User: The target is a hemerythrin-like domain-containing protein from Yinghuangia.
Target sequence: MEDVMATAEIRAIVESAARHADIDKALAEVQRKVAVDGGGARVGEAVGDLAAVLRADADHECRRIYPAVRRNVTGGCQLVAHGLRAHSYLSRCLDELAACPPHAPQYGTLLGNLRVAFRDHRSDHEERLFVRLRGACRGERRRSPSGQAGIPAPRAA
Starting nanobody, numbered sequentially: QVQLQESGGGLVQAGGSLRLSCATSTHSSSIIAMAWFRQAPGKEREFVAVLLWSDGPTDYANSVKNRFTISRDNAKNTVYLQMNSLKPEDTAVYYCAAIFPTDGNGRTFMEINWGQGTQVTVSS

Backbone model:
Amino acid sequence: MEDVMATAEIRAIVESAARHADIDKALAEVQRKVAVDGGGARVGEAVGDLAAVLRADADHECRRIYPAVRRNVTGGCQLVAHGLRAHSYLSRCLDELAACPPHAPQYGTLLGNLRVAFRDHRSDHEERLFVRLRGACRGERRRSPSGQAGIPAPRAA
Amino acid sequence: QVQLQESGGGLVQAGGSLRLSCATSTHSSSIIAMAWFRQAPGKEREFVAVLLWSDGPTDYANSVKNRFTISRDNAKNTVYLQMNSLKPEDTAVYYCAAIFPTDGNGRTFMEINWGQGTQVTVSS
């Protein structure tokens, strides 16, 4: 049981990190297409590819990462809520970018906003949420059977 | 920084076997896990296998279960992917990944480094 849970958790983390790397590549590709094509149809294709990988990442995190965080991490519900807000914000940034003509003066700002939003999301997960989940699954967070008081995660009403 | 060096790819007939290797730099003793991913043309990079470094447990994608085995050399920081009963659908670039903690200003991070990839082509 322990080995299966730890292995499944590590697999989900590694799969999420792979998607994050693919999103960074897709963001860089949009940036590159804007610089080369000056707002041609190939920018639209690159934005479409970016949208697909962003949606896959959000879906994977909601299905495979966040349930484990809620169950196993002290304060996990708040970490998940923060991640879900980041997903919503990323979706809005993406919608704004996709709706903006690539030659419009604000396009660079919209792309920059999306890049910053994703960098923040990636950092929050890879530097905090995944670390916390990994620690909880390796038994860093031992609850009560040993007599050592672990403080239960609060339940908000 | 962990550096990854993959080898062992090549051309093989369906039903054949290949063994991939991924060597890590000798400077990291705190690797959490190592994994293999693959990417076929026009597809997303997909998970193949993972091995937890300290404990040894493994997990596999369903599509490769019972055909592929991830393992490590106890004397080296090297992971292997033994691929048996290869199918044309296994044709892809195979990537090694290492998951490790890193320190920055007194904080511990999880970092994932990727290899450059090695091509596996399975002919029918």

Advisor: All structures and binding outcomes here are computational estimates, and none has been measured.

User: Judge the binder's D59T swap for the first round: does binding drop?

Advisor: Yes, predicted binding drops. In CDR2, D59 packs against target T7 and forms a salt bridge with target R11. Threonine touches both but has no charge to pair with the arginine. The pose shifts, and new CDR3 contacts with target S123 and E127 apparently do not compensate. The starting design remains the incumbent.

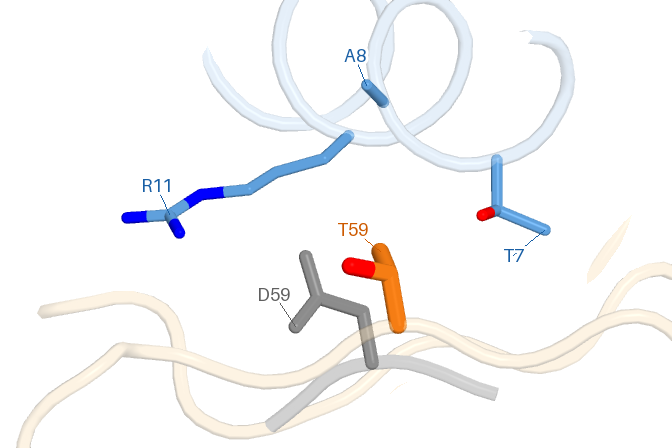
D59T near target T7, A8 and R11, with the old side chain gray, the new one orange and target residues blue. In every panel, a dashed line is a polar contact in that particular model; a bond that most other predictions lack is treated as absent in the text.

User: Does L52F/D59E leave the target bound more firmly than the incumbent does?

Advisor: No, far less firmly in the prediction, so both swaps are dropped. Binder L52, also in CDR2, normally rests on target I10. A bulky ring there, or a longer acid facing target R11, might disturb the fit, but the variant has no reliable pose to show which.

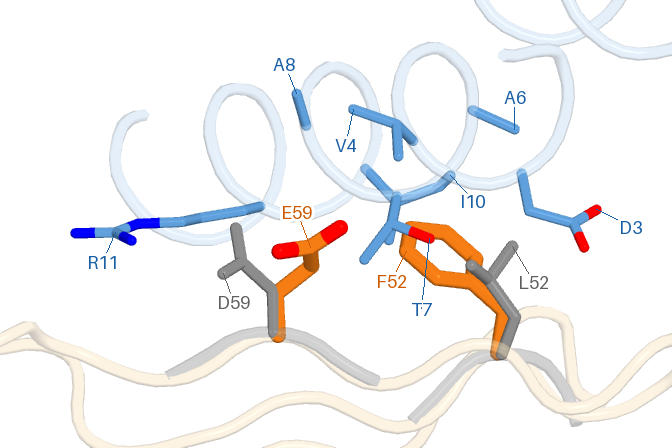
L52F/D59E laid onto the incumbent's pose, near target T7, I10 and R11.

User: Does I99L lose or gain affinity?

Advisor: It gains a great deal of predicted affinity and becomes the incumbent. In CDR3, I99 packs against target V14, whereas leucine reaches both I13 and V14. Branching farther from the backbone probably suits this hydrophobic stretch of helix. Binder M110 also picks up target R134, and binder D59 trades its packing on target T7 for packing on R11.

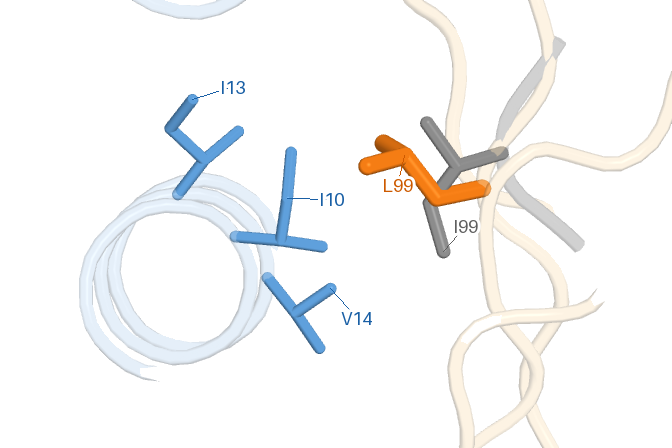
I99L beside target I10, I13 and V14.

User: Would L99A hurt the binder's grip?

Advisor: Yes, it is predicted to weaken binding severely. Alanine keeps no stable contact where leucine covers target I13 and V14, and binder M110 loses target F130 and V131. This suggests that leucine both fills space and supports neighboring packing. L99 stays.

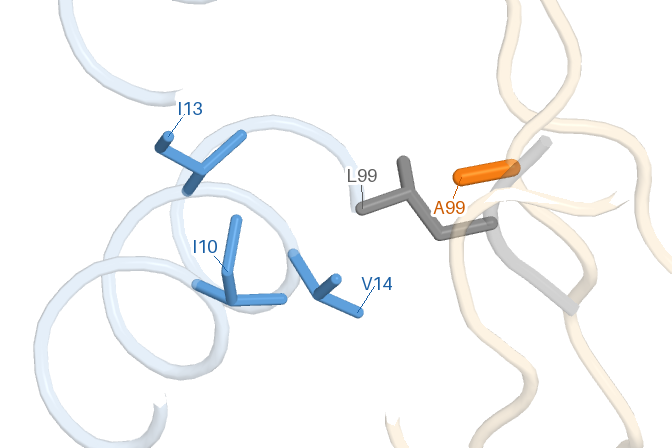
L99A beside target I10, I13 and V14.

User: Would you expect D59Y/M110Y to help the binder engage?

Advisor: No, it is expected to hinder engagement greatly, and is discarded. Tyrosine removes the charge that pairs binder position 59 with target R11. In CDR3, it replaces a flexible methionine that lies against target I13, F130, V131 and R134. Either change could be costly, and no dependable pose emerges to separate them.

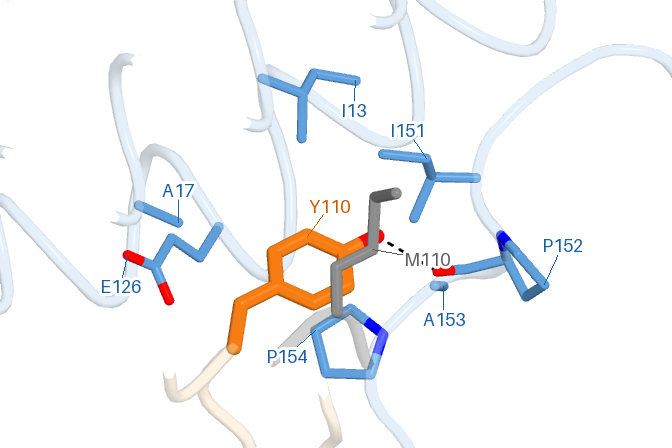
M110Y with target I13, A17, E126 and I151 through P154.

User: Judge F109K/M110E: does binding drop?

Advisor: No, predicted binding holds about steady, so the incumbent stays. In CDR3, K109 packs against target E127 as phenylalanine does. Binder E110 loses target I13 and F130, keeps V131 and R134, and adds a salt bridge with R134. Its backbone hydrogen bond to target E126 survives. The new charge pair may offset the lost hydrophobic packing.

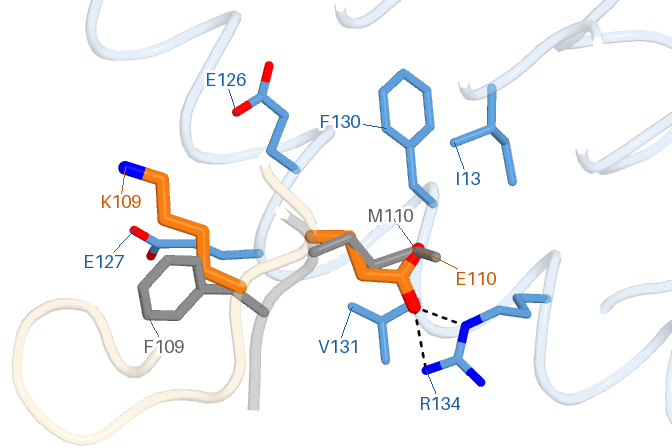
F109K/M110E with target I13, E126, E127, F130, V131 and R134.

User: Is the target held more firmly with I32V/D59V?

Advisor: No, much less firmly by prediction, and neither swap is kept. In CDR1, I32 touches target I10 and R134, while the smaller valine touches F130 instead. Binder V59 packs on target T7 and R11 without a salt bridge. The pose moves, costing binder V50 its packing on R11 and binder Y60 its backbone hydrogen bond to it. New contacts, including a salt bridge from binder R107 to target D120, seem insufficient.

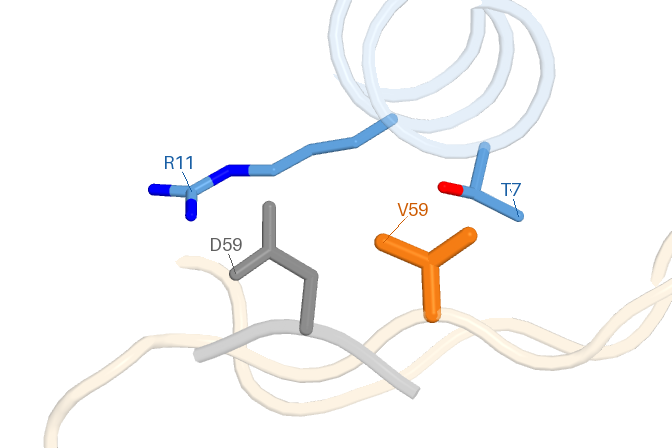
D59V near target T7 and R11.

User: Is affinity lost or gained with I32T/A35D?

Advisor: Much of the predicted affinity is lost, and the incumbent stands. Both CDR1 swaps put polar groups near hydrophobic surface: binder I32 contacts target I10, and binder A35 grazes target V14. Burying them, especially the charged aspartate, could be unfavorable, though there is no trustworthy pose to check.

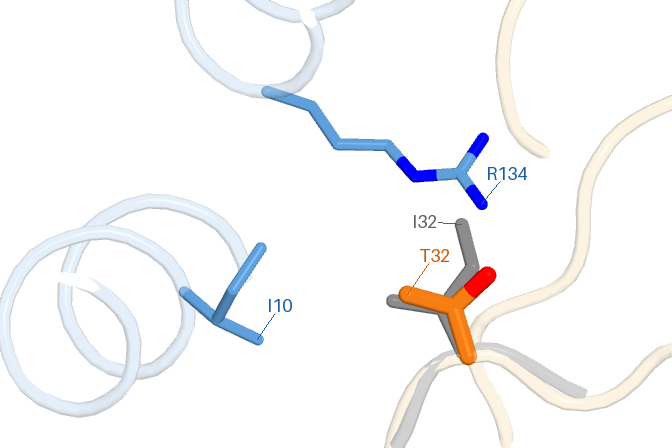
I32T laid onto the incumbent's pose, near target I10 and R134.

User: Would D59V alone hurt the grip?

Advisor: Yes, modelled binding weakens sharply, so D59 stays. Valine again touches target T7 and R11 without the salt bridge. The pose shifts, binder V50 and Y60 lose their hold on R11, and binder L52 leaves T7. This swap is therefore enough for a large loss without I32V. Together with D59T, it suggests the aspartate anchors CDR2 through R11.

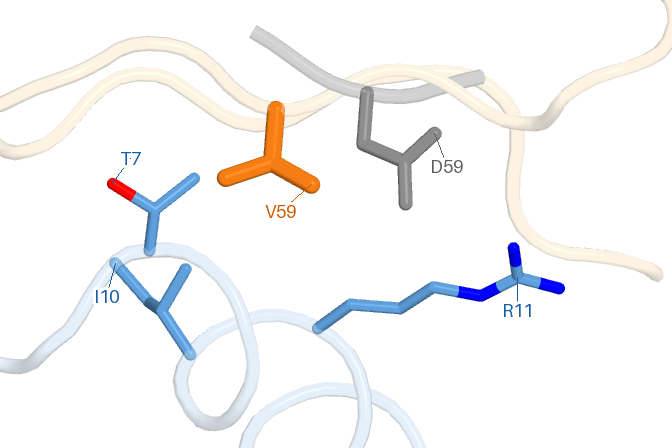
D59V with target T7, I10 and R11.

User: Should A33Y/P101N help engagement?

Advisor: No, it should hinder it badly, according to the prediction, and is set aside. In CDR1, A33 only brushes target I10, while tyrosine packs on I10 and R134. In CDR3, P101 grazes target R134, and asparagine makes no lasting contact. Binder L52 loses target T7 as binder P57 gains it. These contacts do not readily explain so large a loss, though crowding by tyrosine or a loop loosened without proline might.

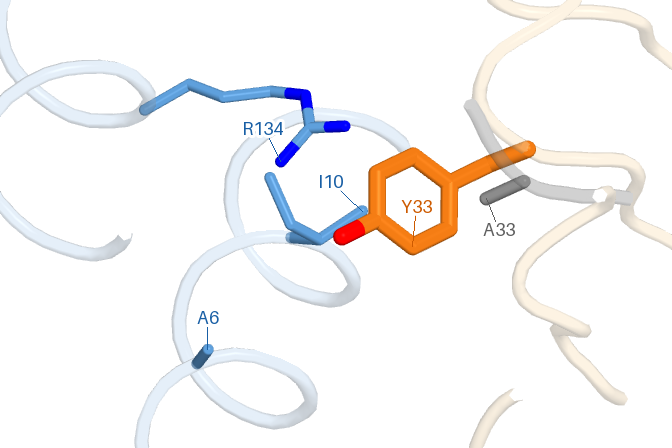
A33Y near target A6, I10 and R134.

User: Judge P57F/R107K: does binding drop?

Advisor: Yes, computed binding drops, and the incumbent is unchanged. In CDR2, P57 rests on target D3, whereas phenylalanine rests on T7. In CDR3, K107 forms a salt bridge with target E127, where arginine has no steady partner. Losing proline's rigidity may outweigh that bridge, but neither swap is isolated.

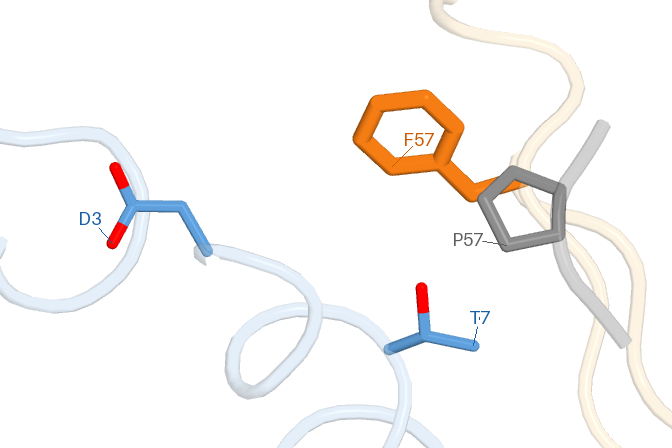
P57F near target D3 and T7.

User: Does D55K/D59E bind the target more firmly?

Advisor: No, less firmly in the model, so it is not carried forward. In CDR2, D55 sits near the like-charged target D3; lysine removes that repulsion but hardly touches D3. Binder E59 preserves both the packing and the salt bridge with target R11. The contacts leave the loss unexplained, although glutamate's extra length could matter.

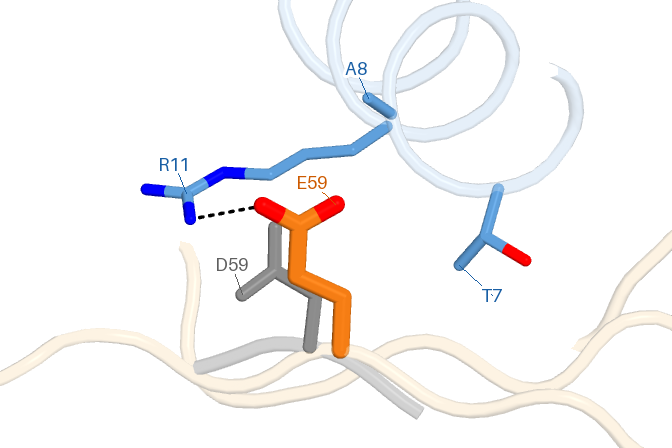
D59E near target T7, A8 and R11.

User: Does D55N lose or gain affinity?

Advisor: Neither: predicted affinity is about the same, and D55 stays. Asparagine removes the like-charge pairing with target D3 and makes only glancing contact with it. That repulsion seems to cost little.

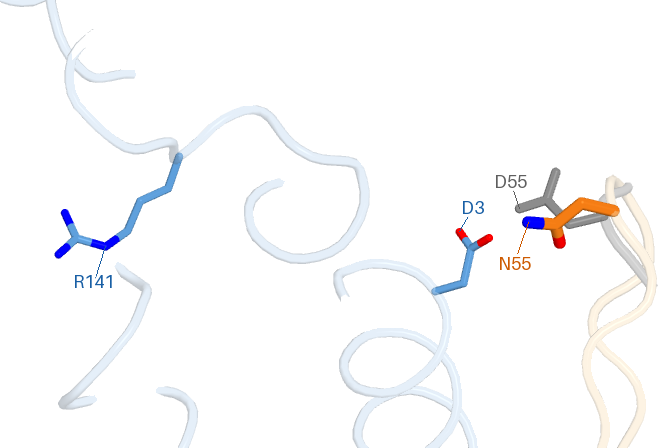
D55N with target D3 and R141.

User: Would T58Y/L99V hurt the grip?

Advisor: Yes, the predicted grip weakens greatly, so both swaps are dropped. CDR2 position 58 just skims target T7 with either side chain. Binder V99 loses target I13 and only grazes V14, while binder M110 loses target R134 and binder L52 loses T7. A shorter reach at 99 would fit the isoleucine and alanine results, though T58Y may contribute.

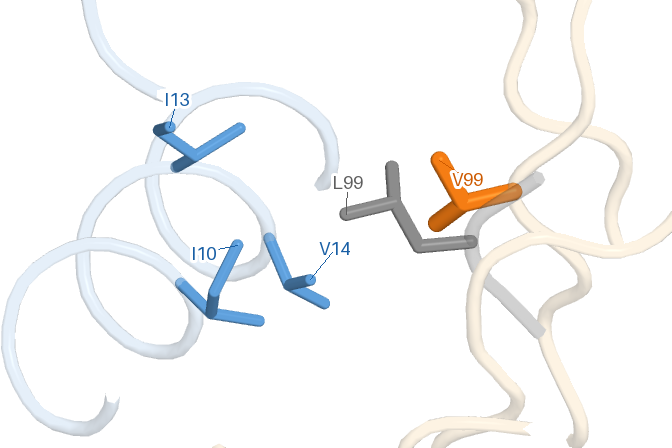
L99V beside target I10, I13 and V14.

User: Would you expect P101F/I112L to help engagement?

Advisor: Yes, it is predicted to help, and it becomes the incumbent. Both swaps are in CDR3. F101 only grazes target R134, as proline does, while L112 extends isoleucine's packing on target A17 to A18 as well. Leucine may cover this small, nonpolar patch better, but the gain belongs to the pair.

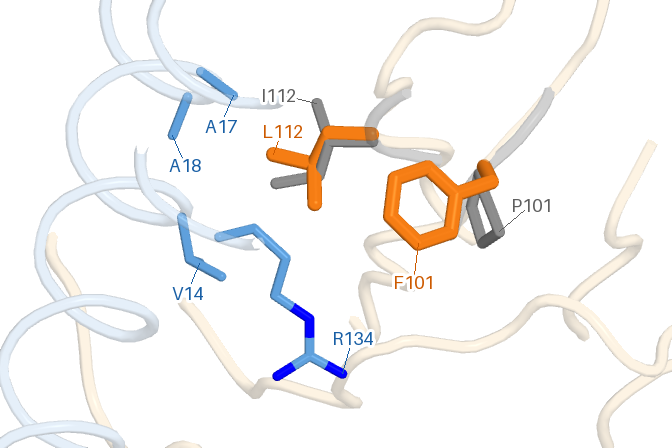
P101F/I112L with target V14, A17, A18 and R134.

User: Which design is best overall, and what does this target want?

Advisor: The best carries I99L/P101F/I112L, with a confidently modelled interface and far better predicted binding than the start.
Final sequence: QVQLQESGGGLVQAGGSLRLSCATSTHSSSIIAMAWFRQAPGKEREFVAVLLWSDGPTDYANSVKNRFTISRDNAKNTVYLQMNSLKPEDTAVYYCAALFFTDGNGRTFMELNWGQGTQVTVSS

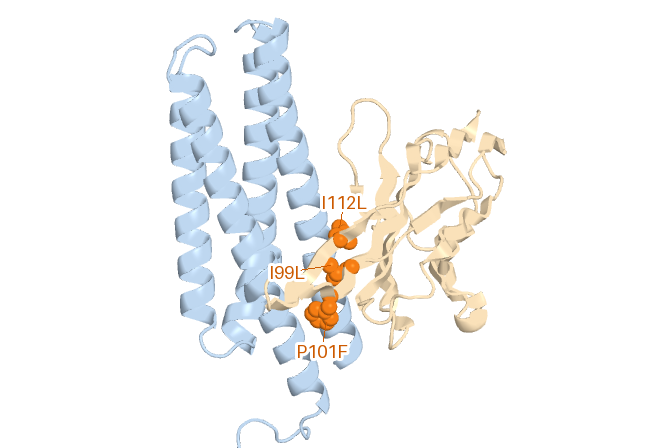
The whole final complex, with the target pale blue, the binder pale orange and side chains that differ from the start as orange spheres.

The predictions favor hydrophobic coverage of the target helix running from I10 to A18. Leucine at binder position 99, against target I13 and V14, is the best-supported gain. Binder L112, kept together with F101, covers target A17 and A18. Binder I32 and L52 meet target I10, and framework residues F37 and W114 add packing around A18.

They also favor aspartate at binder position 59, pairing with target R11 while binder F47, V50 and Y60 surround that arginine. Binder position 110 makes a backbone hydrogen bond to target E126 and accepts methionine or, alongside K109, glutamate.

The clearest things to avoid are an uncharged residue at binder position 59 and a short side chain at 99. Polar swaps at 32 and 35, and aromatic ones at 33, 52, 57 and 110, also fare poorly in the predictions, but appear only in pairs, so their individual costs remain uncertain.